The surface of the ribosomal silencing factor RsfS (from Synergistales) that this nanobody covers mixes greasy and charged patches, drawn from strands, helix and loops. RsfS keeps the two ribosomal subunits from joining. Structures and binding outcomes here are all computed, none of them measured, so whether any design really binds is unknown.

Target, RsfS: MRTSKSADFSKIVDILSDRHGGKIAVISLAGQSTIADHFVLVTAKSDIHMRTLKDYVTDYLEEQEISYSVEGENSRLWILIDAKDVVVNIFSRKGREFYRLESIWADAPIEYFGGEESEEGADI

Starting nanobody: QVQLQESGGGLVQAGSSLRLACAATGSISGIILMGWYRQAPGKQRGMVAIIYSDGSTDYADSVKGRFTISRDNAKNTVYLQMNSLKPEDTATYYCHALQLVREDGRLYFANYWGQGTQVTVSS

The two are predicted to dock like this:
Amino acid sequence: MRTSKSADFSKIVDILSDRHGGKIAVISLAGQSTIADHFVLVTAKSDIHMRTLKDYVTDYLEEQEISYSVEGENSRLWILIDAKDVVVNIFSRKGREFYRLESIWADAPIEYFGGEESEEGADI
Amino acid sequence: QVQLQESGGGLVQAGSSLRLACAATGSISGIILMGWYRQAPGKQRGMVAIIYSDGSTDYADSVKGRFTISRDNAKNTVYLQMNSLKPEDTATYYCHALQLVREDGRLYFANYWGQGTQVTVSS
Repeated sequence: MRTSKSADFSKIVDILSDRHGGKIAVISLAGQSTIADHFVLVTAKSDIHMRTLKDYVTDYLEEQEISYSVEGENSRLWILIDAKDVVVNIFSRKGREFYRLESIWADAPIEYFGGEESEEGADI
Repeated sequence: QVQLQESGGGLVQAGSSLRLACAATGSISGIILMGWYRQAPGKQRGMVAIIYSDGSTDYADSVKGRFTISRDNAKNTVYLQMNSLKPEDTATYYCHALQLVREDGRLYFANYWGQGTQVTVSS
């Protein structure tokens, strides 16, 4: 039996956290939508940081031989990495506030990682 | 698929009010935001107002304080209350929705537009 590789959203959260992504959240979509199992959200500090986070995530997916595609790669607001079961959404601060993806599925469980933005360099 | 149906346009005198409605039907799960855009002859379509899933709003500078966007979740309908109308507000008004969609295994952003409703403000 051959199974498709699925991205490990916990590893993706670790990658994003290690690279200083802010306001990391995972939305669990089972029972709410069939578009994916998990949506990972992260807020970047700058345009360059958005691309850096994107590159680290796509490097991980390539190392794991997981298929993906990228939407909005040149966007300054929202980059989406579609790894099928897991979708990673990289926002600028303005994009996070503008699109408000947390609100789309009212009953979906959301887990936050890394706590609030405590601004301390010590958390990094 | 999402279908958007506008209503409420018309011909009014400057200073009057109108209320536009946009009913959304079909597969509406995954809609990120809805809004109103307008286009006058010879001009590009421009944003007027946006409403998000959490109820927050954003407006073009030219309509702030005069127009109010709102939503009735029970009816899946978005409204634009247009007060103190000016001749410069004359345009076709289009309802817009942005949806995150998976089709043929691909995830993408879909934009939906209504057919438009004419608002004409005479001096």

Both chains are numbered sequentially, so the nanobody numbers follow no antibody scheme. On the target, I35, F39, L80 and V87 form an apolar area beside the charged D82 and K84. W78 and E71 lie on the strands, and F98, Y99, R100 and I104 form a second area. In the starting model, the binder's CDR3 covers the first area and reaches W78, E71 and Y99, while CDR1 and CDR2 cover most of the second. This starting design is the first reference.

## Candidate 1: S29->K with Y52->L

In the binder, S29 (CDR1) has no lasting contact with the target. Y52 (CDR2) lies against target residues F98 and R100.

The pair is predicted to weaken binding, and the reference stays. The model gives no reliable placement for either new side chain. Leucine lacks tyrosine's ring and hydroxyl, which may cost contact with F98 and R100, but the lysine arrives at the same time and could share the blame.

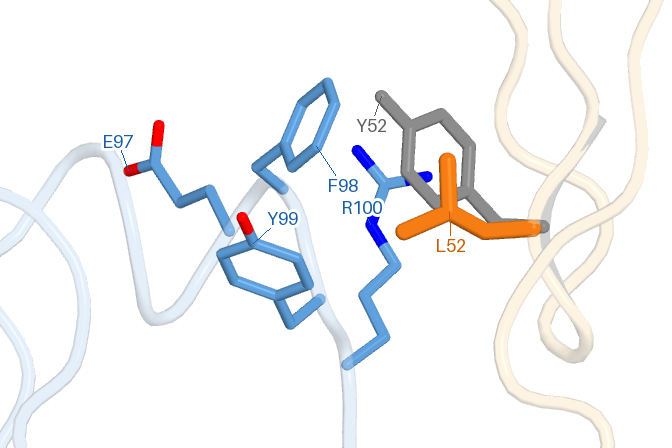
Binder substitution Y52->L, with the old side chain in gray, the new one in orange and target residues E97, F98, Y99 and R100 in blue. In every panel, a dashed line is a polar contact in that particular model; the text counts only contacts that most of the models share.

## Candidate 2: I32->V with L107->E

Binder I32 (CDR1) sits against target W78, L101 and I104. Binder L107 (CDR3) fills the apolar area formed by I35, L80 and V87, also touches D82, and hydrogen-bonds to D82 through its backbone.

In the event of both substitutions, predicted affinity for the target will probably decrease sharply. The reference is kept. No trustworthy contacts can be read for the variant. The likelier problem is glutamate, which would put a negative charge among apolar residues and near the negative D82, though the pair is not separated here.

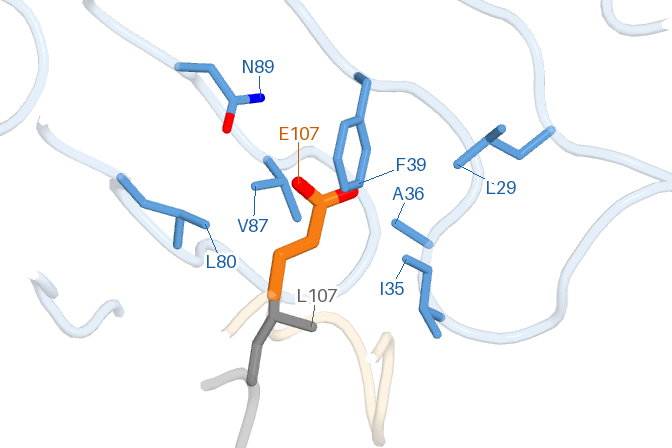
Binder substitution L107->E beside target residues L29, I35, A36, F39, L80, V87 and N89.

## Candidate 3: S29->Y with R102->K

S29 again starts without a steady partner. Binder R102 (CDR3) forms a salt bridge with target D82 and hydrogen-bonds to the backbone of I35, despite sitting near the like-charged K84.

The short version for this pair: likely worse binding, by the model's estimate, so the reference is unchanged. The new contacts cannot be resolved. Lysine keeps the positive charge, so loss of charge cannot be the explanation, and the tyrosine at 29 may matter as much.

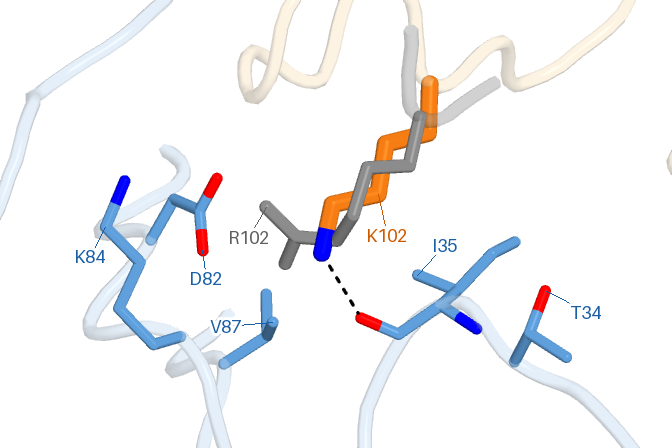
Binder substitution R102->K near target residues T34, I35, D82, K84 and V87.

## Candidate 4: Y52->F with S56->G

Y52 lies against target F98 and R100, and its CDR2 neighbor S56 hydrogen-bonds to R100.

Together the substitutions are predicted to weaken binding severely, and the reference holds. The interface is not modelled clearly enough to list replacements. Each substitution removes a hydroxyl from the binder, but which loss matters, if either, stays open.

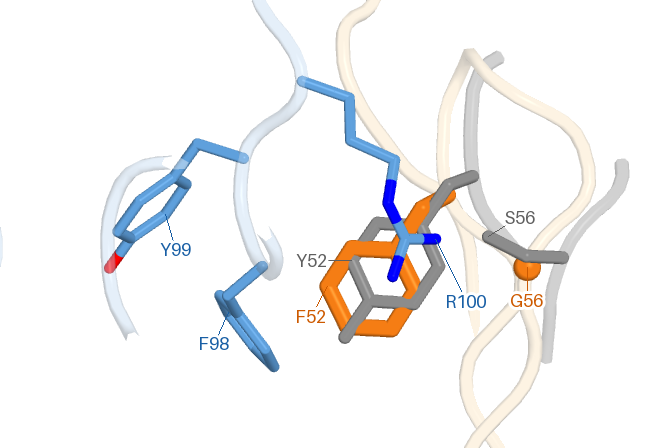
Binder substitutions Y52->F and S56->G facing target residues F98, Y99 and R100.

## Candidate 5: I32->R

I32 is changed alone this time. In the reference it rests against target W78, L101 and I104.

In the event of I32->R, predicted affinity will probably decrease, and the reference remains. Where the arginine goes is uncertain. A likely reason is that a charged side chain suits this largely apolar pocket poorly.

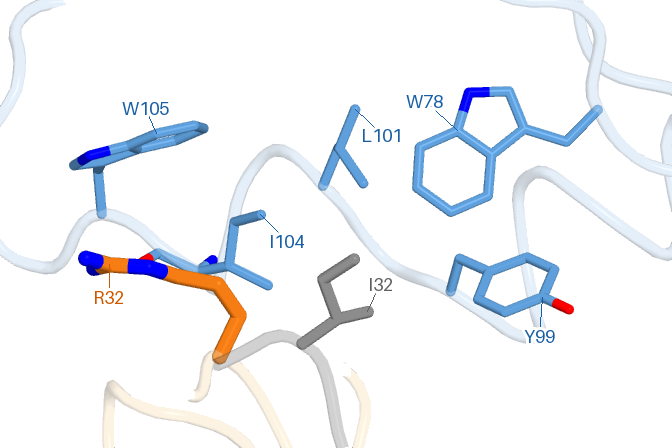
Binder substitution I32->R among target residues W78, Y99, L101, I104 and W105.

## Candidate 6: L33->A with Y52->L

Binder L33 (CDR1) makes only slight contact with target F98 and Y99. Y52 has the fuller contact, with F98 and R100.

The short version for the pair: likely much worse binding, as predicted, and the reference is not replaced. The model offers no dependable view of the new contacts. Both substitutions shrink the side chain, which may leave the F98 area less well covered, but their shares cannot be told apart.

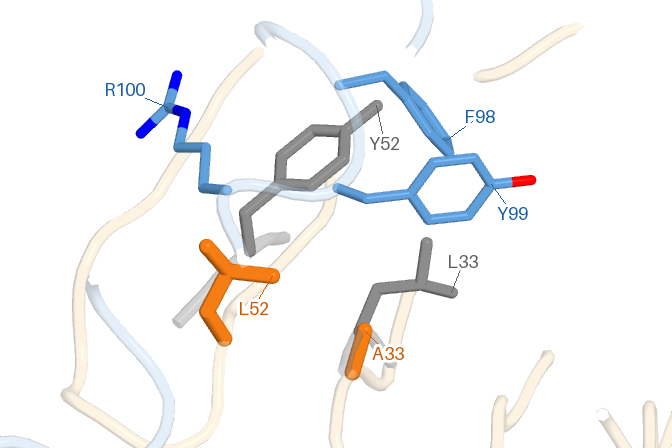
Binder substitutions L33->A and Y52->L beside target residues F98, Y99 and R100.

## Candidate 7: L100->I with R102->Q

Binder L100 (CDR3) sits against target I35 and F39. R102 holds its salt bridge with D82 and its hydrogen bond to the backbone of I35.

This combination is predicted to weaken binding, so the reference carries on. The variant's contacts are not settled. Glutamine is polar but uncharged and cannot replace the salt bridge, while isoleucine stays apolar, so the change at 102 is the more obvious suspect without being proven.

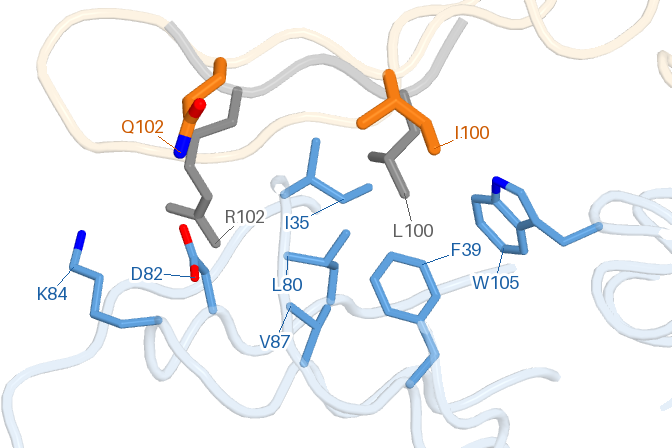
Binder substitutions L100->I and R102->Q around target residues I35, F39, L80, D82, K84, V87 and W105.

## Candidate 8: R102->S

Here R102 is replaced alone, putting at stake its bonds to target D82 and the I35 backbone.

In the event of R102->S, predicted affinity for the target will probably decrease. The reference stands. No firm position emerges for the serine, but it is short and uncharged, so it probably cannot make up for the lost salt bridge.

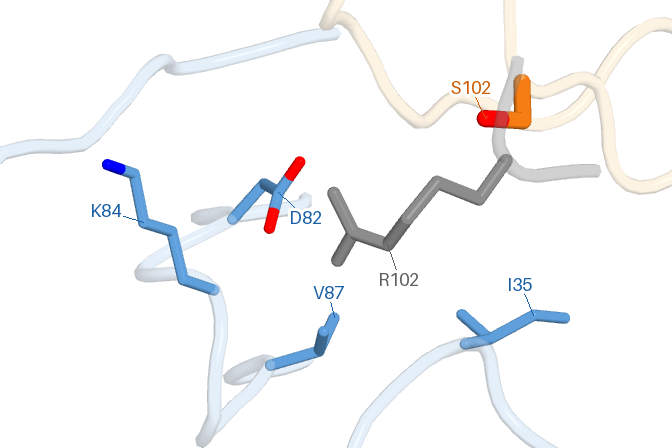
Binder substitution R102->S near target residues I35, D82, K84 and V87.

## Candidate 9: R102->M

The same arginine, with the same contacts to D82 and I35, now becomes a long, uncharged side chain.

The short version for R102->M: likely worse binding, again a prediction, and the reference does not move. The methionine's contacts are unclear. Length without charge does not seem to be enough, consistent with a role for the salt bridge to D82.

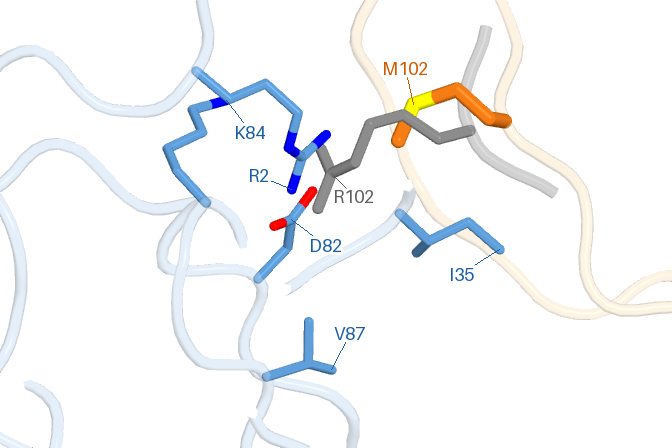
Binder substitution R102->M near target residues R2, I35, D82, K84 and V87.

## Candidate 10: I32->G

I32, which touches target W78, L101 and I104, loses its whole side chain in this candidate.

The substitution is predicted to have no real effect on binding, and the reference is retained. G32 keeps only a trace of contact with I104. Elsewhere, binder L98 gains F98, and binder F109 gains Y99 and I104 but gives up L80, while I50 leaves F98. These gains may offset the loss, which suggests that the isoleucine is not essential.

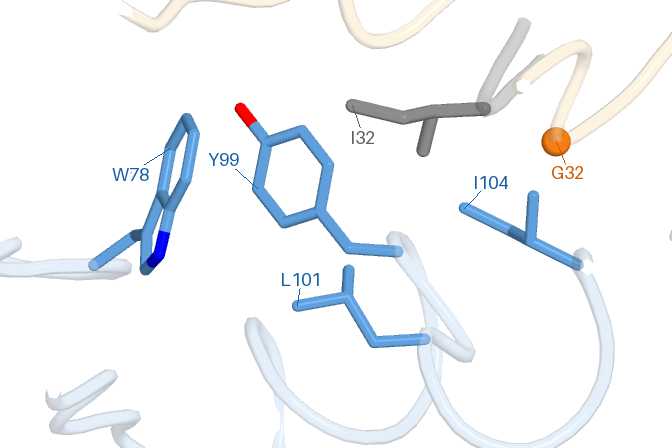
Binder substitution I32->G beside target residues W78, Y99, L101 and I104.

## Candidate 11: I50->F

Binder I50 (CDR2) lies against target F98.

In the event of I50->F, predicted affinity will probably stay put, and the reference is not updated. F50 still rests on F98, and binder S53 gains a hydrogen bond to the backbone of S103. One apolar side chain replaces another here, which may be why little changes.

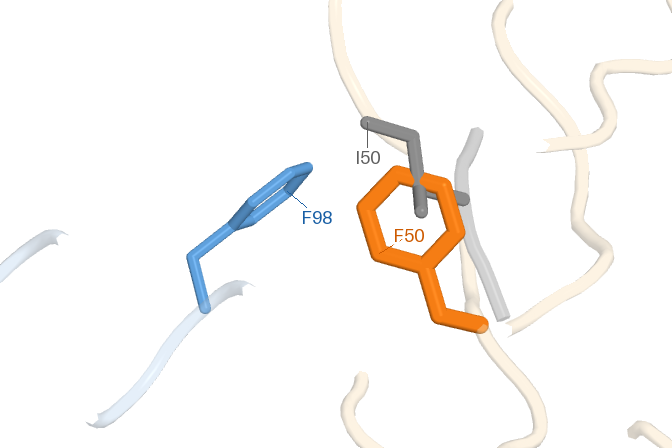
Binder substitution I50->F against target residue F98.

## Candidate 12: Y52->V with L98->P

Y52 covers target F98 and R100, and binder L98 (CDR3) sits against Y99.

The short version for the pair: likely worse binding, on the model's reckoning, with the reference unchanged. The new arrangement cannot be read with confidence. Valine is smaller than tyrosine and has no ring, but proline could also disturb CDR3, so the cause is unresolved.

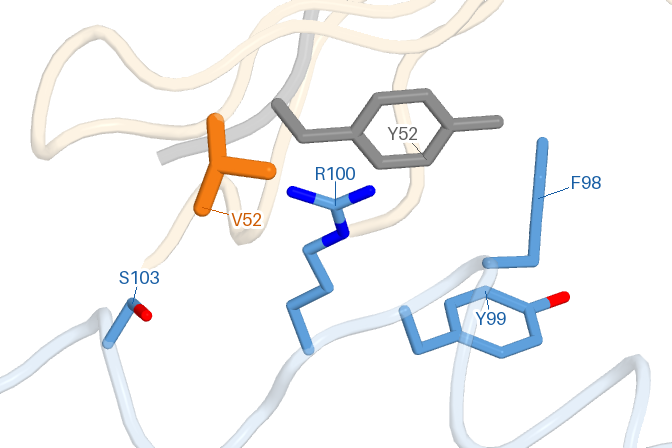
Binder substitution Y52->V near target residues F98, Y99, R100 and S103.

## Candidate 13: R102->V with L107->F

R102 bonds to D82 and the I35 backbone. L107 fills the neighboring apolar area and adds its backbone hydrogen bond to D82.

Both changes together are predicted to weaken binding greatly, and the reference persists. No clear contacts replace the old ones. Valine removes the charge that pairs with D82. Phenylalanine is still apolar but bulkier, and its own effect cannot be isolated.

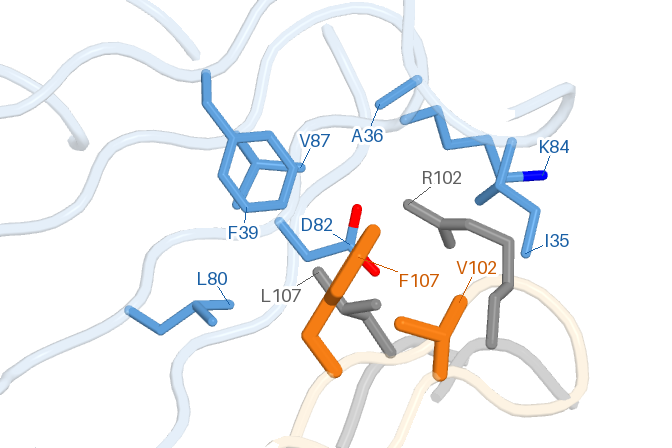
Binder substitutions R102->V and L107->F among target residues I35, A36, F39, L80, D82, K84 and V87.

## Candidate 14: Y52->F with R102->M

Y52 touches target F98 and R100, while R102 bonds to D82 and the I35 backbone.

In the event of this double substitution, predicted affinity will probably decrease by a large margin. The reference is kept. The final contacts are undefined. Losing the arginine's charge likely contributes, since R102->M alone is also predicted to be worse; what Y52->F adds is uncertain.

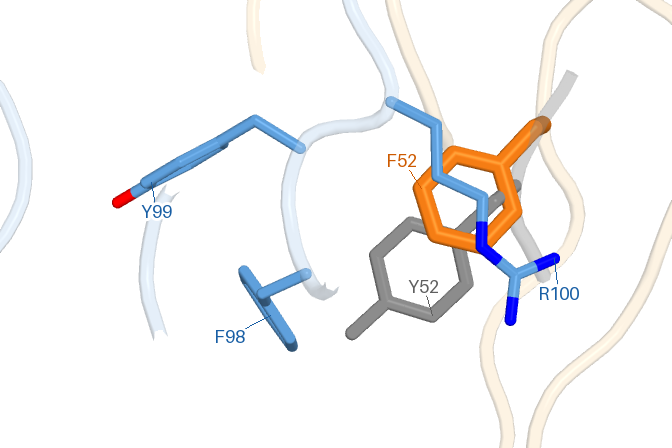
Binder substitution Y52->F facing target residues F98, Y99 and R100.

## Candidate 15: S56->F with V101->P

S56 hydrogen-bonds to target R100. Binder V101 (CDR3) has no steady target contact.

The short version for S56->F with V101->P: likely much better binding, as computed, and this candidate becomes the reference. F56 now lies against R100, while P101 still touches nothing steadily. Binder D54 gains a hydrogen bond to S103, R106 gains contact with S69, and the backbone of F109 bonds to E71. The larger F56 may cover R100 better, but P101 could be helping by stiffening the loop, so neither gets sole credit.

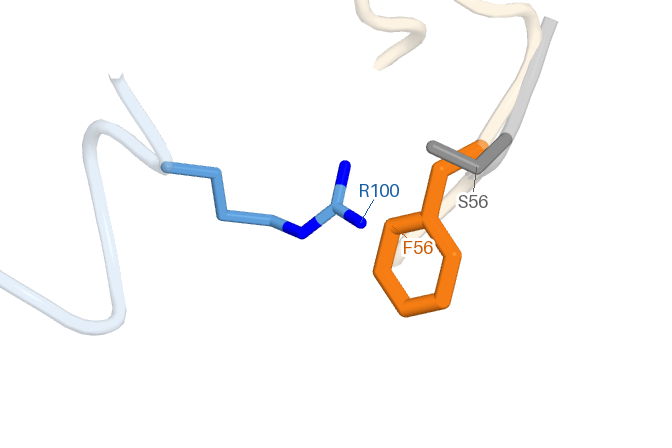
Binder substitution S56->F beside target residue R100.

## Candidate 16: F109->Y

In the new reference, binder F109 (CDR3) rests against target E71, G72, W78 and L80, with a backbone hydrogen bond to E71.

F109->Y is predicted to improve binding, and it is carried forward as the reference. Y109 keeps E71, W78 and L80 and makes a side-chain hydrogen bond to the backbone of W78. L107 gains F39, while Y52 loses Y99, D54 loses its bond to S103 and L100 loses I35. The added hydroxyl probably explains the gain, since the aromatic ring is retained.

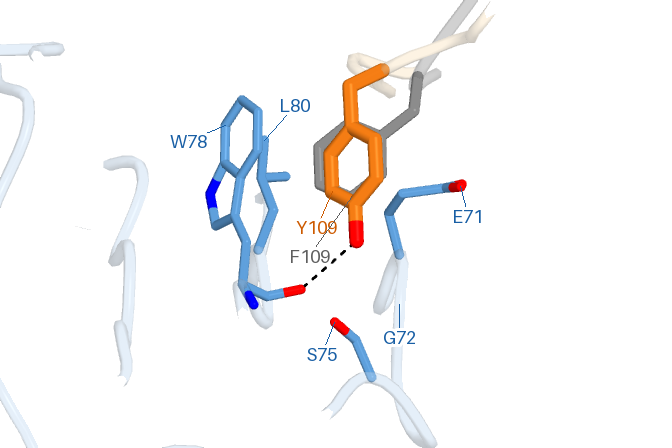
Binder substitution F109->Y near target residues E71, G72, S75, W78 and L80.

## Candidate 17: L107->P

L107 now touches target I35, F39, L80, D82 and V87, and keeps its backbone hydrogen bond to D82.

In the event of L107->P, predicted affinity will probably fall steeply, so the reference stays. The proline's contacts cannot be assigned. Proline is more compact than leucine and stiffens the backbone, so it may fill the apolar area poorly.

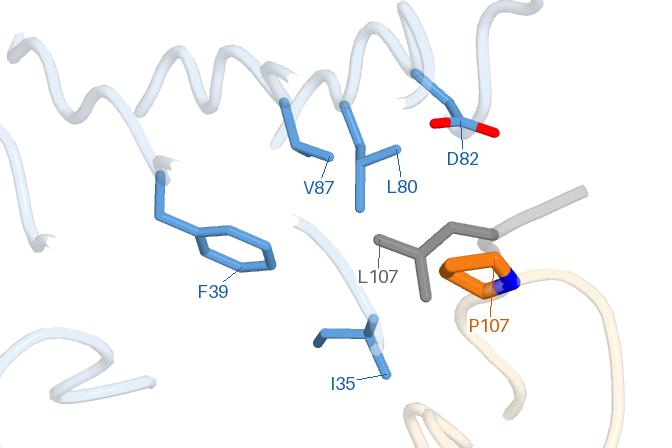
Binder substitution L107->P among target residues I35, F39, L80, D82 and V87.

## Candidate 18: L33->V with F56->N

L33 has only a light touch on target F98, and F56 lies against R100.

The short version for the pair: likely better binding, in the model's view, and it replaces the reference. V33 rests against I104, while N56 makes only marginal contact with S103 and A106. Binder Y37 gains F98 and Y52 gains S103 and I104, but I50 loses F98 and Y52 loses both R100 and a hydrogen bond to the F98 backbone. The contacts do not show which substitution drives the gain.

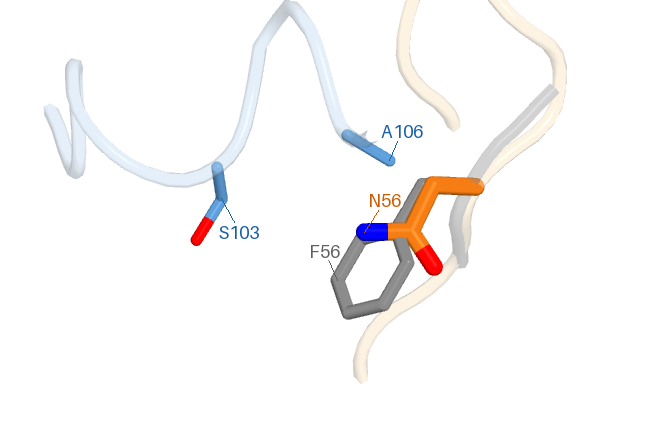
Binder substitution F56->N near target residues S103 and A106.

## Final design

The last reference is the overall best, predicted to bind far better than the start. It carries L33->V, S56->N, V101->P and F109->Y.

Final nanobody: QVQLQESGGGLVQAGSSLRLACAATGSISGIIVMGWYRQAPGKQRGMVAIIYSDGNTDYADSVKGRFTISRDNAKNTVYLQMNSLKPEDTATYYCHALQLPREDGRLYYANYWGQGTQVTVSS

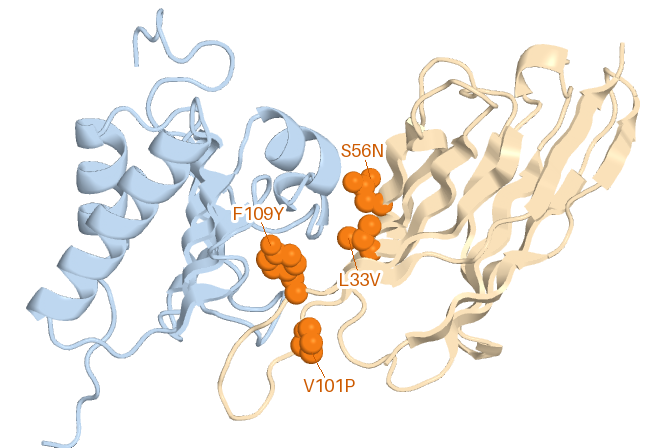
The whole final complex, with the target in pale blue, the binder in pale orange and the side chains that differ from the start as orange spheres.

## What this target wants from a binder

The predictions favor a CDR3 that carries most of the interface. Position 102 wants arginine, to pair with target D82 and reach the I35 backbone: serine and methionine each score worse alone, and lysine, glutamine and valine do so only in pairs. Position 107 wants leucine against I35, L80 and V87. Proline there is costly by itself, while glutamate and phenylalanine were tested only alongside other changes. Position 109 favors tyrosine, which keeps an aromatic ring near W78 and adds a hydrogen bond.

Around F98 and I104, the demands are looser. Position 32 tolerates glycine but not arginine, so a charge is best avoided there, and position 50 accepts either isoleucine or phenylalanine. Tyrosine at 52 is the safer choice, though every replacement came with a second change. Positions 33, 56 and 101 also changed only in pairs: valine, asparagine and proline belong to the best prediction, but their separate worth is unknown.